Learning a nanobody interface on a DUF2442 protein

An aspartate in a target loop takes hydrogen bonds from both CDR2 and CDR3 of the starting binder, a 114-residue nanobody. The target is a DUF2442 domain-containing protein from Bacillota.

Target sequence: MEGRPITKVEPMENGMLQVTFDTGNFVTVDMKPRFTGFRFGALQHSDIWNSADTDGSFVHWYKSGCPAPVAELAYDEIMKMTLGKSY

Starting nanobody: QVQLVESGGGLVQAEGSLRLSCLVSGDTFVNNGHGWYRQAPGKQREFVARIGQNGYANYADSVRGRFTISKDNSKKTLYLQMGSLQPEDTAVYYCRLNSSRGYWGQGTQVTVSS

Predicted structure:
């Protein structure tokens, strides 16, 4: 992934993640169905869910005390989730 | 161009307090998370604290309860309030912009004497 397409992330109630792009447009992604999987299961914990941040290319979540993210979501994955196809 | 300038370091006795500041020049401060790292002589740079663009703070276990990270968006300034300082906290402290480019400041020396 090249450039810095993501400018803002907002973890919202009920597992909804609002992601704002460098164009000013945004999407809202329902992350709750993914909380039962290995990759995003840690997001069920509100402290981890609310830690959402971005480096411009990924959304990252952190566990207290750990410098490395415990989960991440790439720009490409967000775009695939919003194209109306199941992945 | 983004520049980060740390200040507030110095010499302090054990159990003392210091407040570090990092002035971020540029127009990306509000859109980014920020962090503090430190490097003692002969050691690798290590994580101290992070505050995300949404204000959520995360701390290394060695500083939790003693240090507080905060930011002031209007002043484009990142802060680290350090309390109950110990000689083991002696290091050069760096601020970092949490972006894919990974901008760093020049560092500010903190020395804690017993």
């Amino acid at each position: 992934m090249e450039g810095r397409p993501i400018t803002k992330v907002e973890p919202m109630e009920n597992g909804m993640l609002q992601v704002t792009f460098d164009t000013g447009n945004f999407v809202t992604v329902d992350m709750k169905p993914r909380f039962t999987g290995f990759r995003f299961g840690a997001l069920q914990h509100s402290d981890i869910w609310n830690s959402a941040d971005t480096d411009g290319s990924f959304v990252h979540w952190y566990k207290s005390g750990c410098p490395a993210p415990v989960a991440e979501l790439a720009y490409d994955e967000i775009m695939k989730m919003t194209l109306g196809k199941s992945y | 161009q983004v520049q980060l300038v740390e200040s507030g370091g110095g010499l302090v006795q054990a159990e003392g307090s210091l407040r570090l500041s990092c002035l971020v020049s540029g127009d990306t401060f509000v859109n980014n998370g920020h962090g503090w790292y430190r490097q003692a002589p002969g050691k690798q740079r290590e994580f101290v604290a992070r505050i995300g663009q949404n204000g959520y703070a995360n701390y290394a276990d060695s500083v939790r309860g003693r240090f507080t990270i905060s930011k002031d968006n209007s002043k484009k300034t990142l802060y680290l309030q350090m309390g109950s300082l110990q000689p083991e906290d002696t290091a050069v402290y760096y601020c970092r912009l949490n972006s894919s480019r990974g901008y760093w400041g020049q560092g500010t020396q903190v020395t804690v004497s017993s």

That aspartate is Asp53, with each chain numbered sequentially rather than by an antibody scheme. All structures and outcomes here are computed, and none is confirmed by experiment. Each variant adds one mutation to the parent, the best design so far.

Problem: Does the N58D variant bind the target more tightly than the parent does?

Solution: No, it is predicted to bind about as tightly, so the parent stays. In CDR2, Asn58 hydrogen-bonds to the backbone of target Gly65 and Cys66. Aspartate keeps the Gly65 bond and trades the other for one to target Ser64. Elsewhere, binder Arg50 gains a hydrogen bond and Asn54 loses one, so the exchanges seem to cancel.

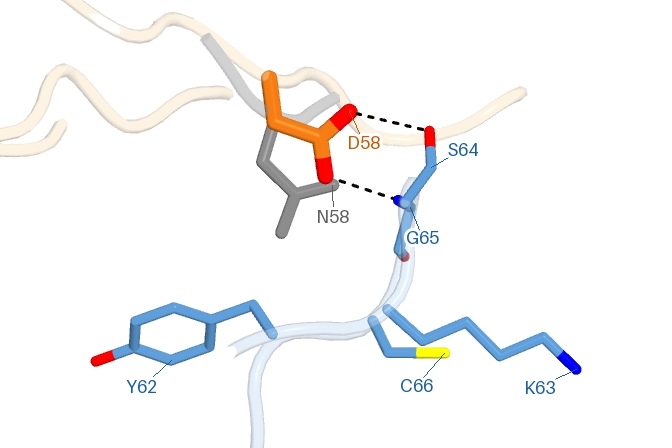
N58D beside target Ser64, Gly65 and Cys66, with the old side chain gray, the new one orange and target residues blue. These views use one predicted model apiece and draw its polar contacts as dashes; the discussion ignores those that don't recur across predictions.

Problem: Does G33E damage the interface?

Solution: Yes, predicted binding suffers badly, and the mutation is dropped. Gly33 in CDR1 only grazes target Asp53, and with glutamate the nanobody cannot be placed reliably. There may be too little room for a side chain, and like charges could add to the trouble.

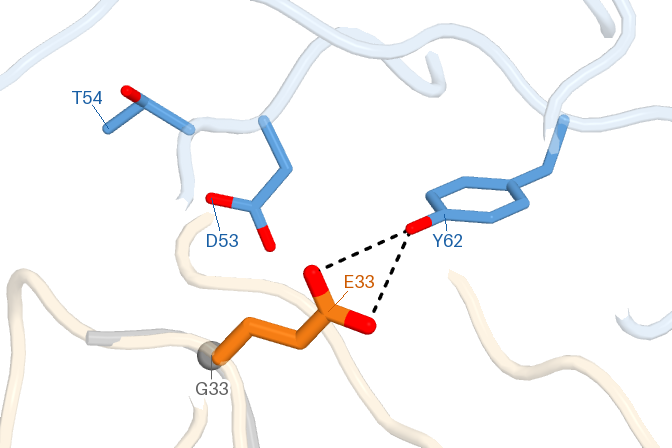
G33E with target Asp53, Thr54 and Tyr62.

Problem: What is the expected effect of S99T on binding?

Solution: Essentially none is expected, and serine stays. Ser99 in CDR3 brushes target Asp55, while threonine brushes both Asp55 and Arg4. The added methyl group apparently finds little to grip.

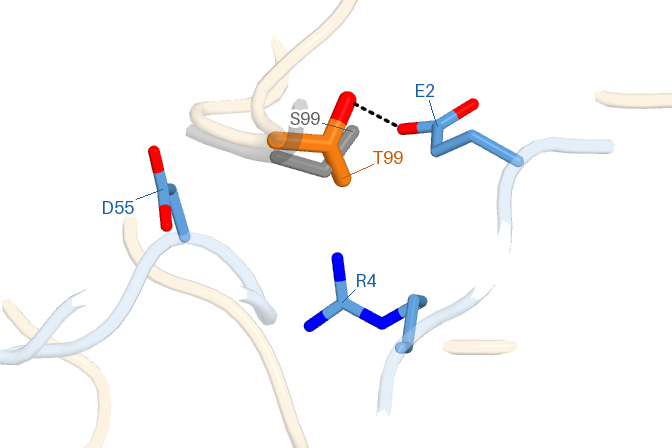
S99T with target Glu2, Arg4 and Asp55.

Problem: Does S100R leave the target bound more firmly than the parent does?

Solution: Yes, more firmly in the prediction, and this variant becomes the parent. Ser100 in CDR3 shares a main-chain hydrogen bond with target Asp55. Arginine lies against target Asp55 and Phe58 and hydrogen-bonds to Ser57. Its long stem and positive tip plausibly suit a patch that is both aromatic and acidic.

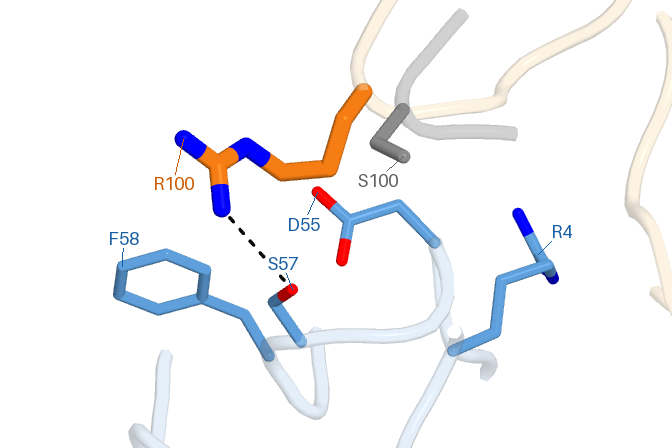
S100R with target Asp55, Ser57 and Phe58.

Problem: Does adding N98Y make the nanobody bind more tightly?

Solution: No, modelled binding is about the same, so asparagine stays. In this parent, Asn98 of CDR3 only skims target Thr54 and Asp55. Tyrosine adds a faint contact with target Tyr62, apparently too little to matter.

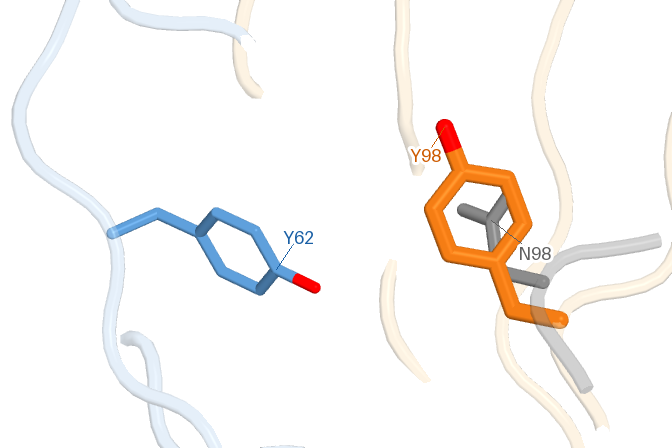
N98Y with target Tyr62.

Problem: Is the interface harmed by Q53S?

Solution: Yes, binding is expected to suffer greatly, and glutamine is retained. Gln53 in CDR2 hydrogen-bonds to the backbone of target Thr7 and Val9 and rests against Lys8, while its own backbone bonds to target Asp53. Serine yields no dependable model of the complex. It is probably too short to reach that strand, and its hydroxyl cannot stand in for an amide's paired donor and acceptor.

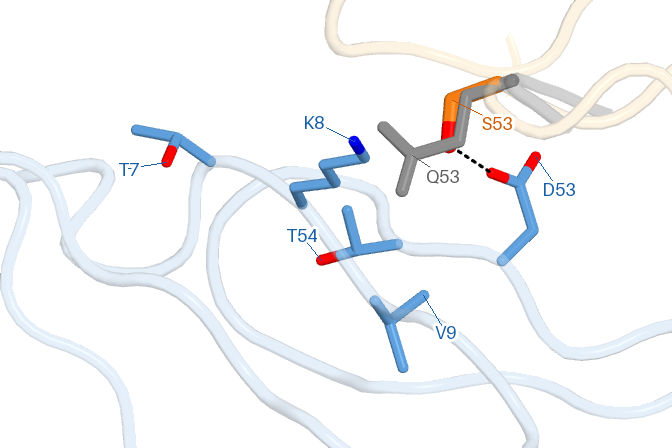
Q53S with target Thr7, Lys8, Val9 and Asp53.

Problem: How is N32F expected to affect binding?

Solution: It is expected to enhance binding and is carried forward. Asn32 in CDR1 hydrogen-bonds to target Arg4, whereas phenylalanine settles against target Asp55. A broad ring may cover this loop surface better than a small amide. Binder Asn54 and Asn58 also gain bonds to the target backbone, though Asn54 loses its bond to target Val9.

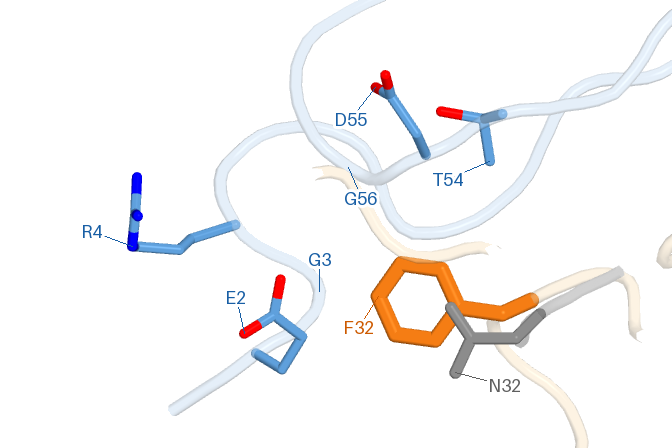
N32F with target Arg4, Thr54 and Asp55.

Problem: Is the target held more firmly with G52E?

Solution: No, it is predicted to be held far less firmly, so glycine stays. Gly52 in CDR2 makes only glancing contact with target Asp53, and the glutamate variant finds no convincing position on the target. Crowding, charge repulsion or lost backbone freedom could each be responsible.

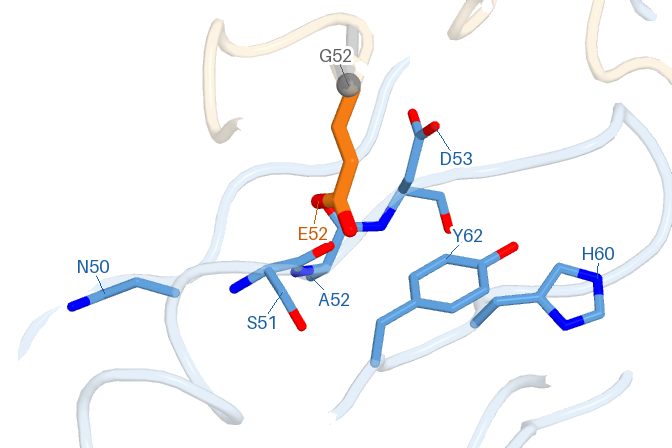
G52E laid onto the parent's pose, with target Ser51, Asp53, His60 and Tyr62.

Problem: Does the N31Y variant bind more tightly than its parent?

Solution: Yes, it is computed to bind more tightly and becomes the parent. Asn31 in CDR1 hardly reaches target Thr7 and Thr54. Tyrosine packs against target Arg4 and Thr7, probably because its ring spans the gap and offers arginine a flat face. Binder Phe32 and Tyr103 also gain contact with target Met1, although binder Asn54 and Asn58 give up hydrogen bonds.

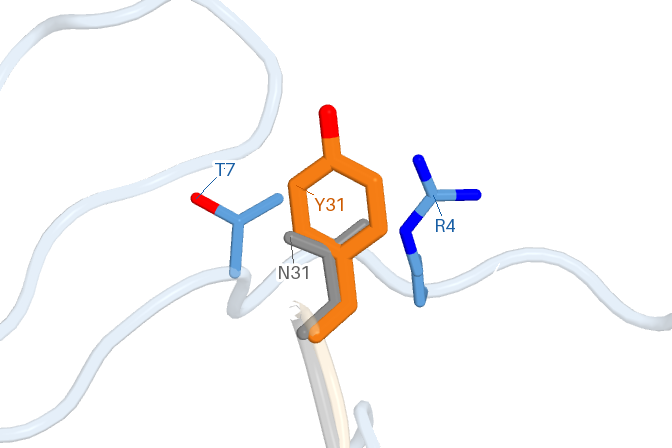
N31Y with target Arg4 and Thr7.

Problem: Would F32L damage the interface?

Solution: Yes, modelled binding suffers severely, and phenylalanine stays. Binder Phe32 now lies against target Met1, Arg4 and Asp55. Leucine keeps only Asp55 of these and adds Gly3. Binder Thr28 also loses target Met1, and binder Tyr31 loses target Arg4. Hydrophobicity alone seems insufficient without the ring's shape and reach.

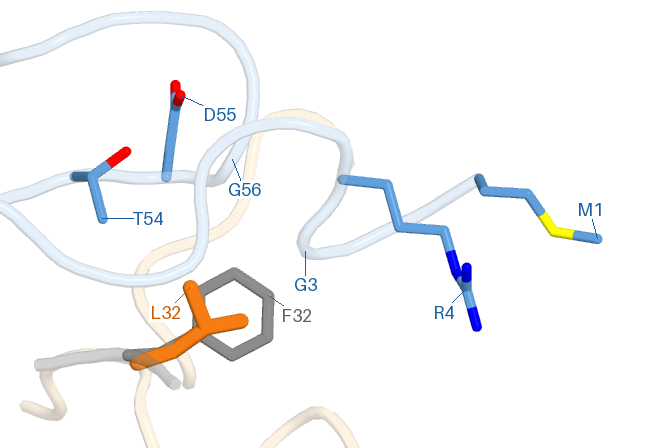
F32L with target Met1, Gly3, Arg4 and Asp55.

Problem: What should we expect R50L to do to binding?

Solution: It is expected to diminish binding and is set aside. Arg50 in CDR2 rests on target Tyr62 and Pro67 and hydrogen-bonds to that proline's backbone. Leucine, shorter and nonpolar, keeps only the Tyr62 contact. New hydrogen bonds from binder Asn58 and Asn98 apparently cannot offset this and further losses at target Met1 and Glu2.

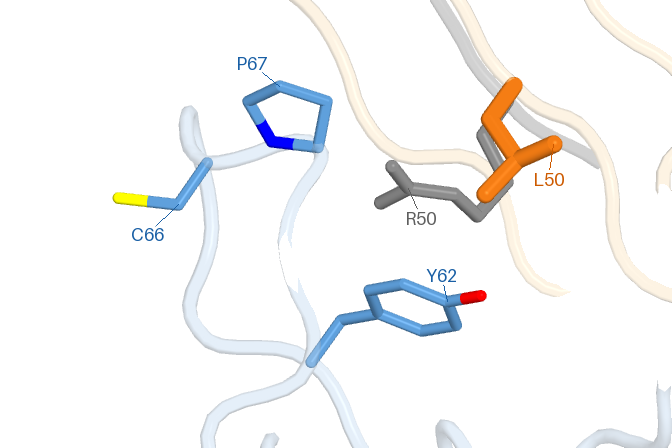
R50L with target Tyr62, Cys66 and Pro67.

Problem: Does F32N, which restores the starting residue, leave the target bound more firmly?

Solution: No, far less firmly by prediction, and the parent stands. Asparagine recovers its hydrogen bond to target Arg4 but gives up the ring's packing on Met1, Arg4 and Asp55. As with leucine, binder Thr28 and Tyr31 lose contacts, suggesting that the ring also helps seat its neighbors.

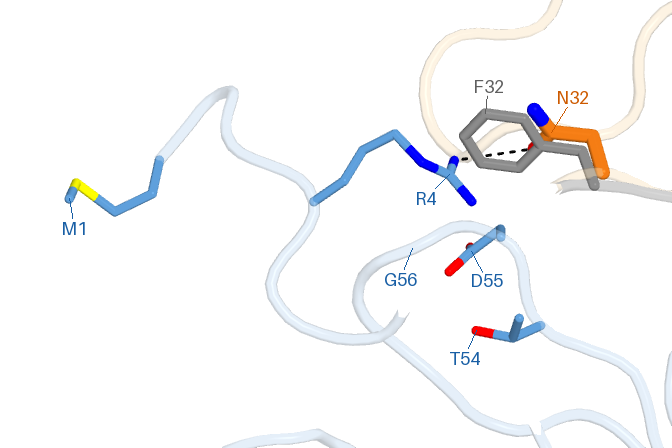
F32N with target Met1, Arg4 and Asp55.

Problem: Does the Y103P variant grip the target more tightly than the parent does?

Solution: No, its predicted grip is much weaker, so tyrosine stays. Tyr103 in CDR3 packs against target Met1 and hydrogen-bonds to Glu2, while proline makes no lasting contact. CDR1 gains contacts around target Thr54 but loses packing on Met1 and Arg4. The tyrosine may therefore help hold the target's N-terminus in place.

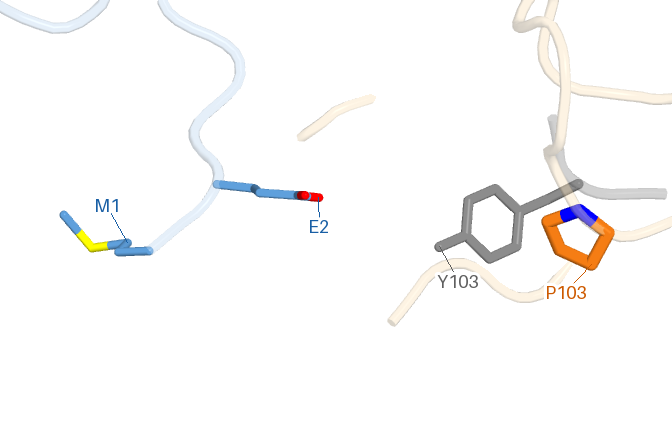
Y103P with target Met1 and Glu2.

Problem: Does Y103K harm the interface?

Solution: Yes, computed binding falls sharply, and the mutation is discarded. Lysine could in principle pair with target Glu2, yet it forms no stable contact, and the same CDR1 packing disappears. Since flexible lysine and rigid proline fare alike, losing tyrosine's ring and hydroxyl is the likely common cause.

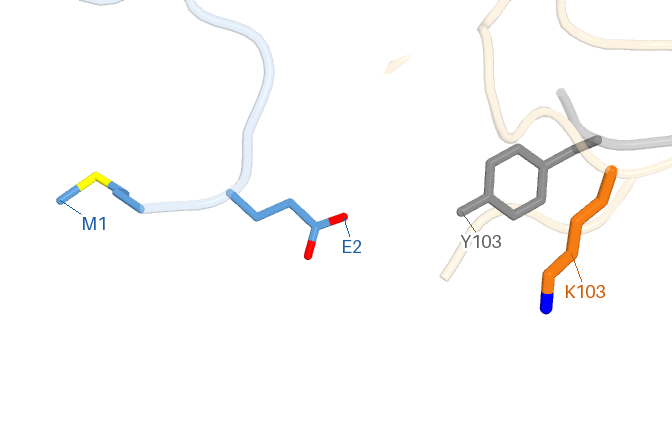
Y103K with target Met1 and Glu2.

Problem: What effect on binding is expected from G33L?

Solution: It is expected to diminish binding greatly, so glycine remains. Binder Gly33 lightly touches target Asp53 and Thr54. Leucine presses against target Asp53 and Tyr62, but its CDR1 neighbors lose packing on target Met1 and Arg4. Together with the glutamate result, this points to bulk as the difficulty, whatever the charge.

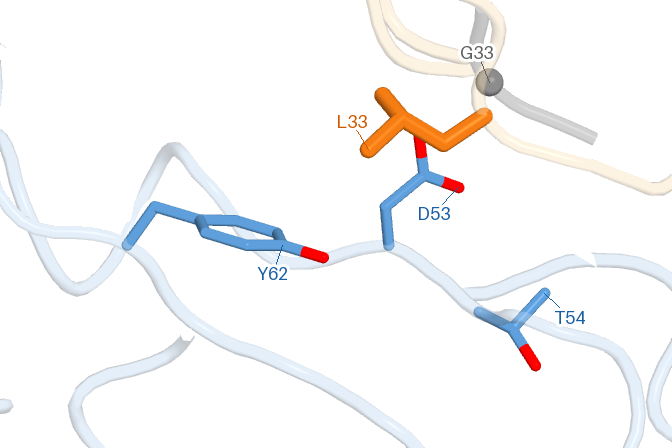
G33L with target Asp53, Thr54 and Tyr62.

Problem: Does S99R leave the target more firmly bound?

Solution: No, much less firmly in the model, and the parent is kept. By now binder Ser99 hydrogen-bonds to target Glu2. Arginine loses that bond and merely grazes target Asp55. Binder Arg100 also loses its backbone bond to Glu2, and CDR1 loses packing on target Met1. Threonine's neutral result in an earlier parent suggests that a small hydroxyl side chain fits here.

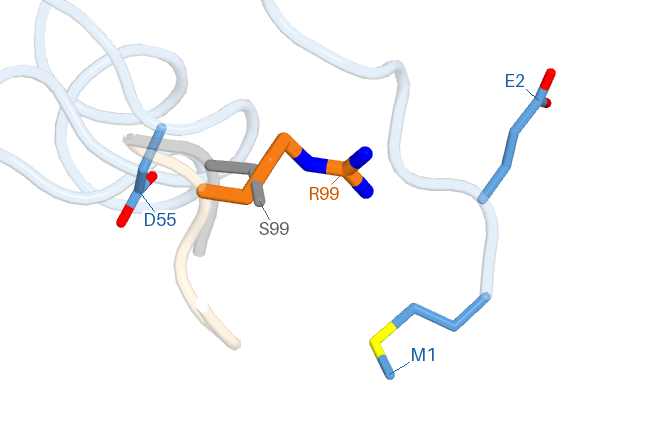
S99R with target Met1, Glu2 and Asp55.

The best design combines S100R, N32F and N31Y, and is predicted to bind far better than the start, with a confidently modelled interface.

Final nanobody: QVQLVESGGGLVQAEGSLRLSCLVSGDTFVYFGHGWYRQAPGKQREFVARIGQNGYANYADSVRGRFTISKDNSKKTLYLQMGSLQPEDTAVYYCRLNSRRGYWGQGTQVTVSS

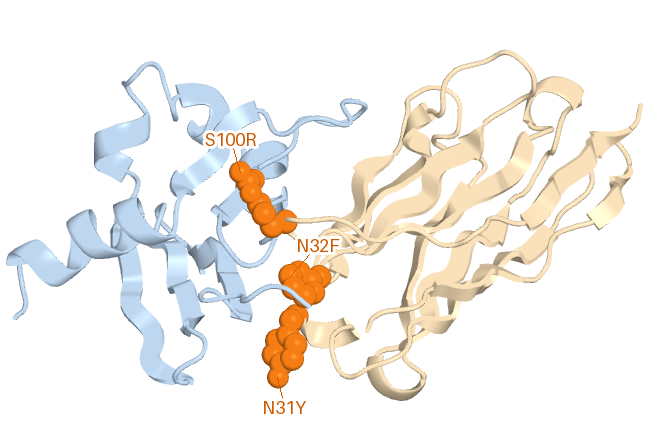
The final complex, with the target pale blue, the binder pale orange and the side chains from N31Y, N32F and S100R as orange spheres.

The predictions favor aromatic side chains at binder positions 31, 32 and 103, gathered around the target's N-terminal segment, and arginine at 100, which in the final model packs on target Phe58 and forms a salt bridge with Asp55. They also favor long polar side chains that reach the target's backbone, as binder Gln53 and Arg50 do, and a small hydrogen-bonding residue at 99. Binder positions 58 and 98 each tolerate the one substitution tried. The changes to avoid, on these predictions, are removing the rings at 32 or 103, shortening 50 or 53, placing arginine at 99, and adding bulk or negative charge at binder Gly33 and Gly52, which both face target Asp53.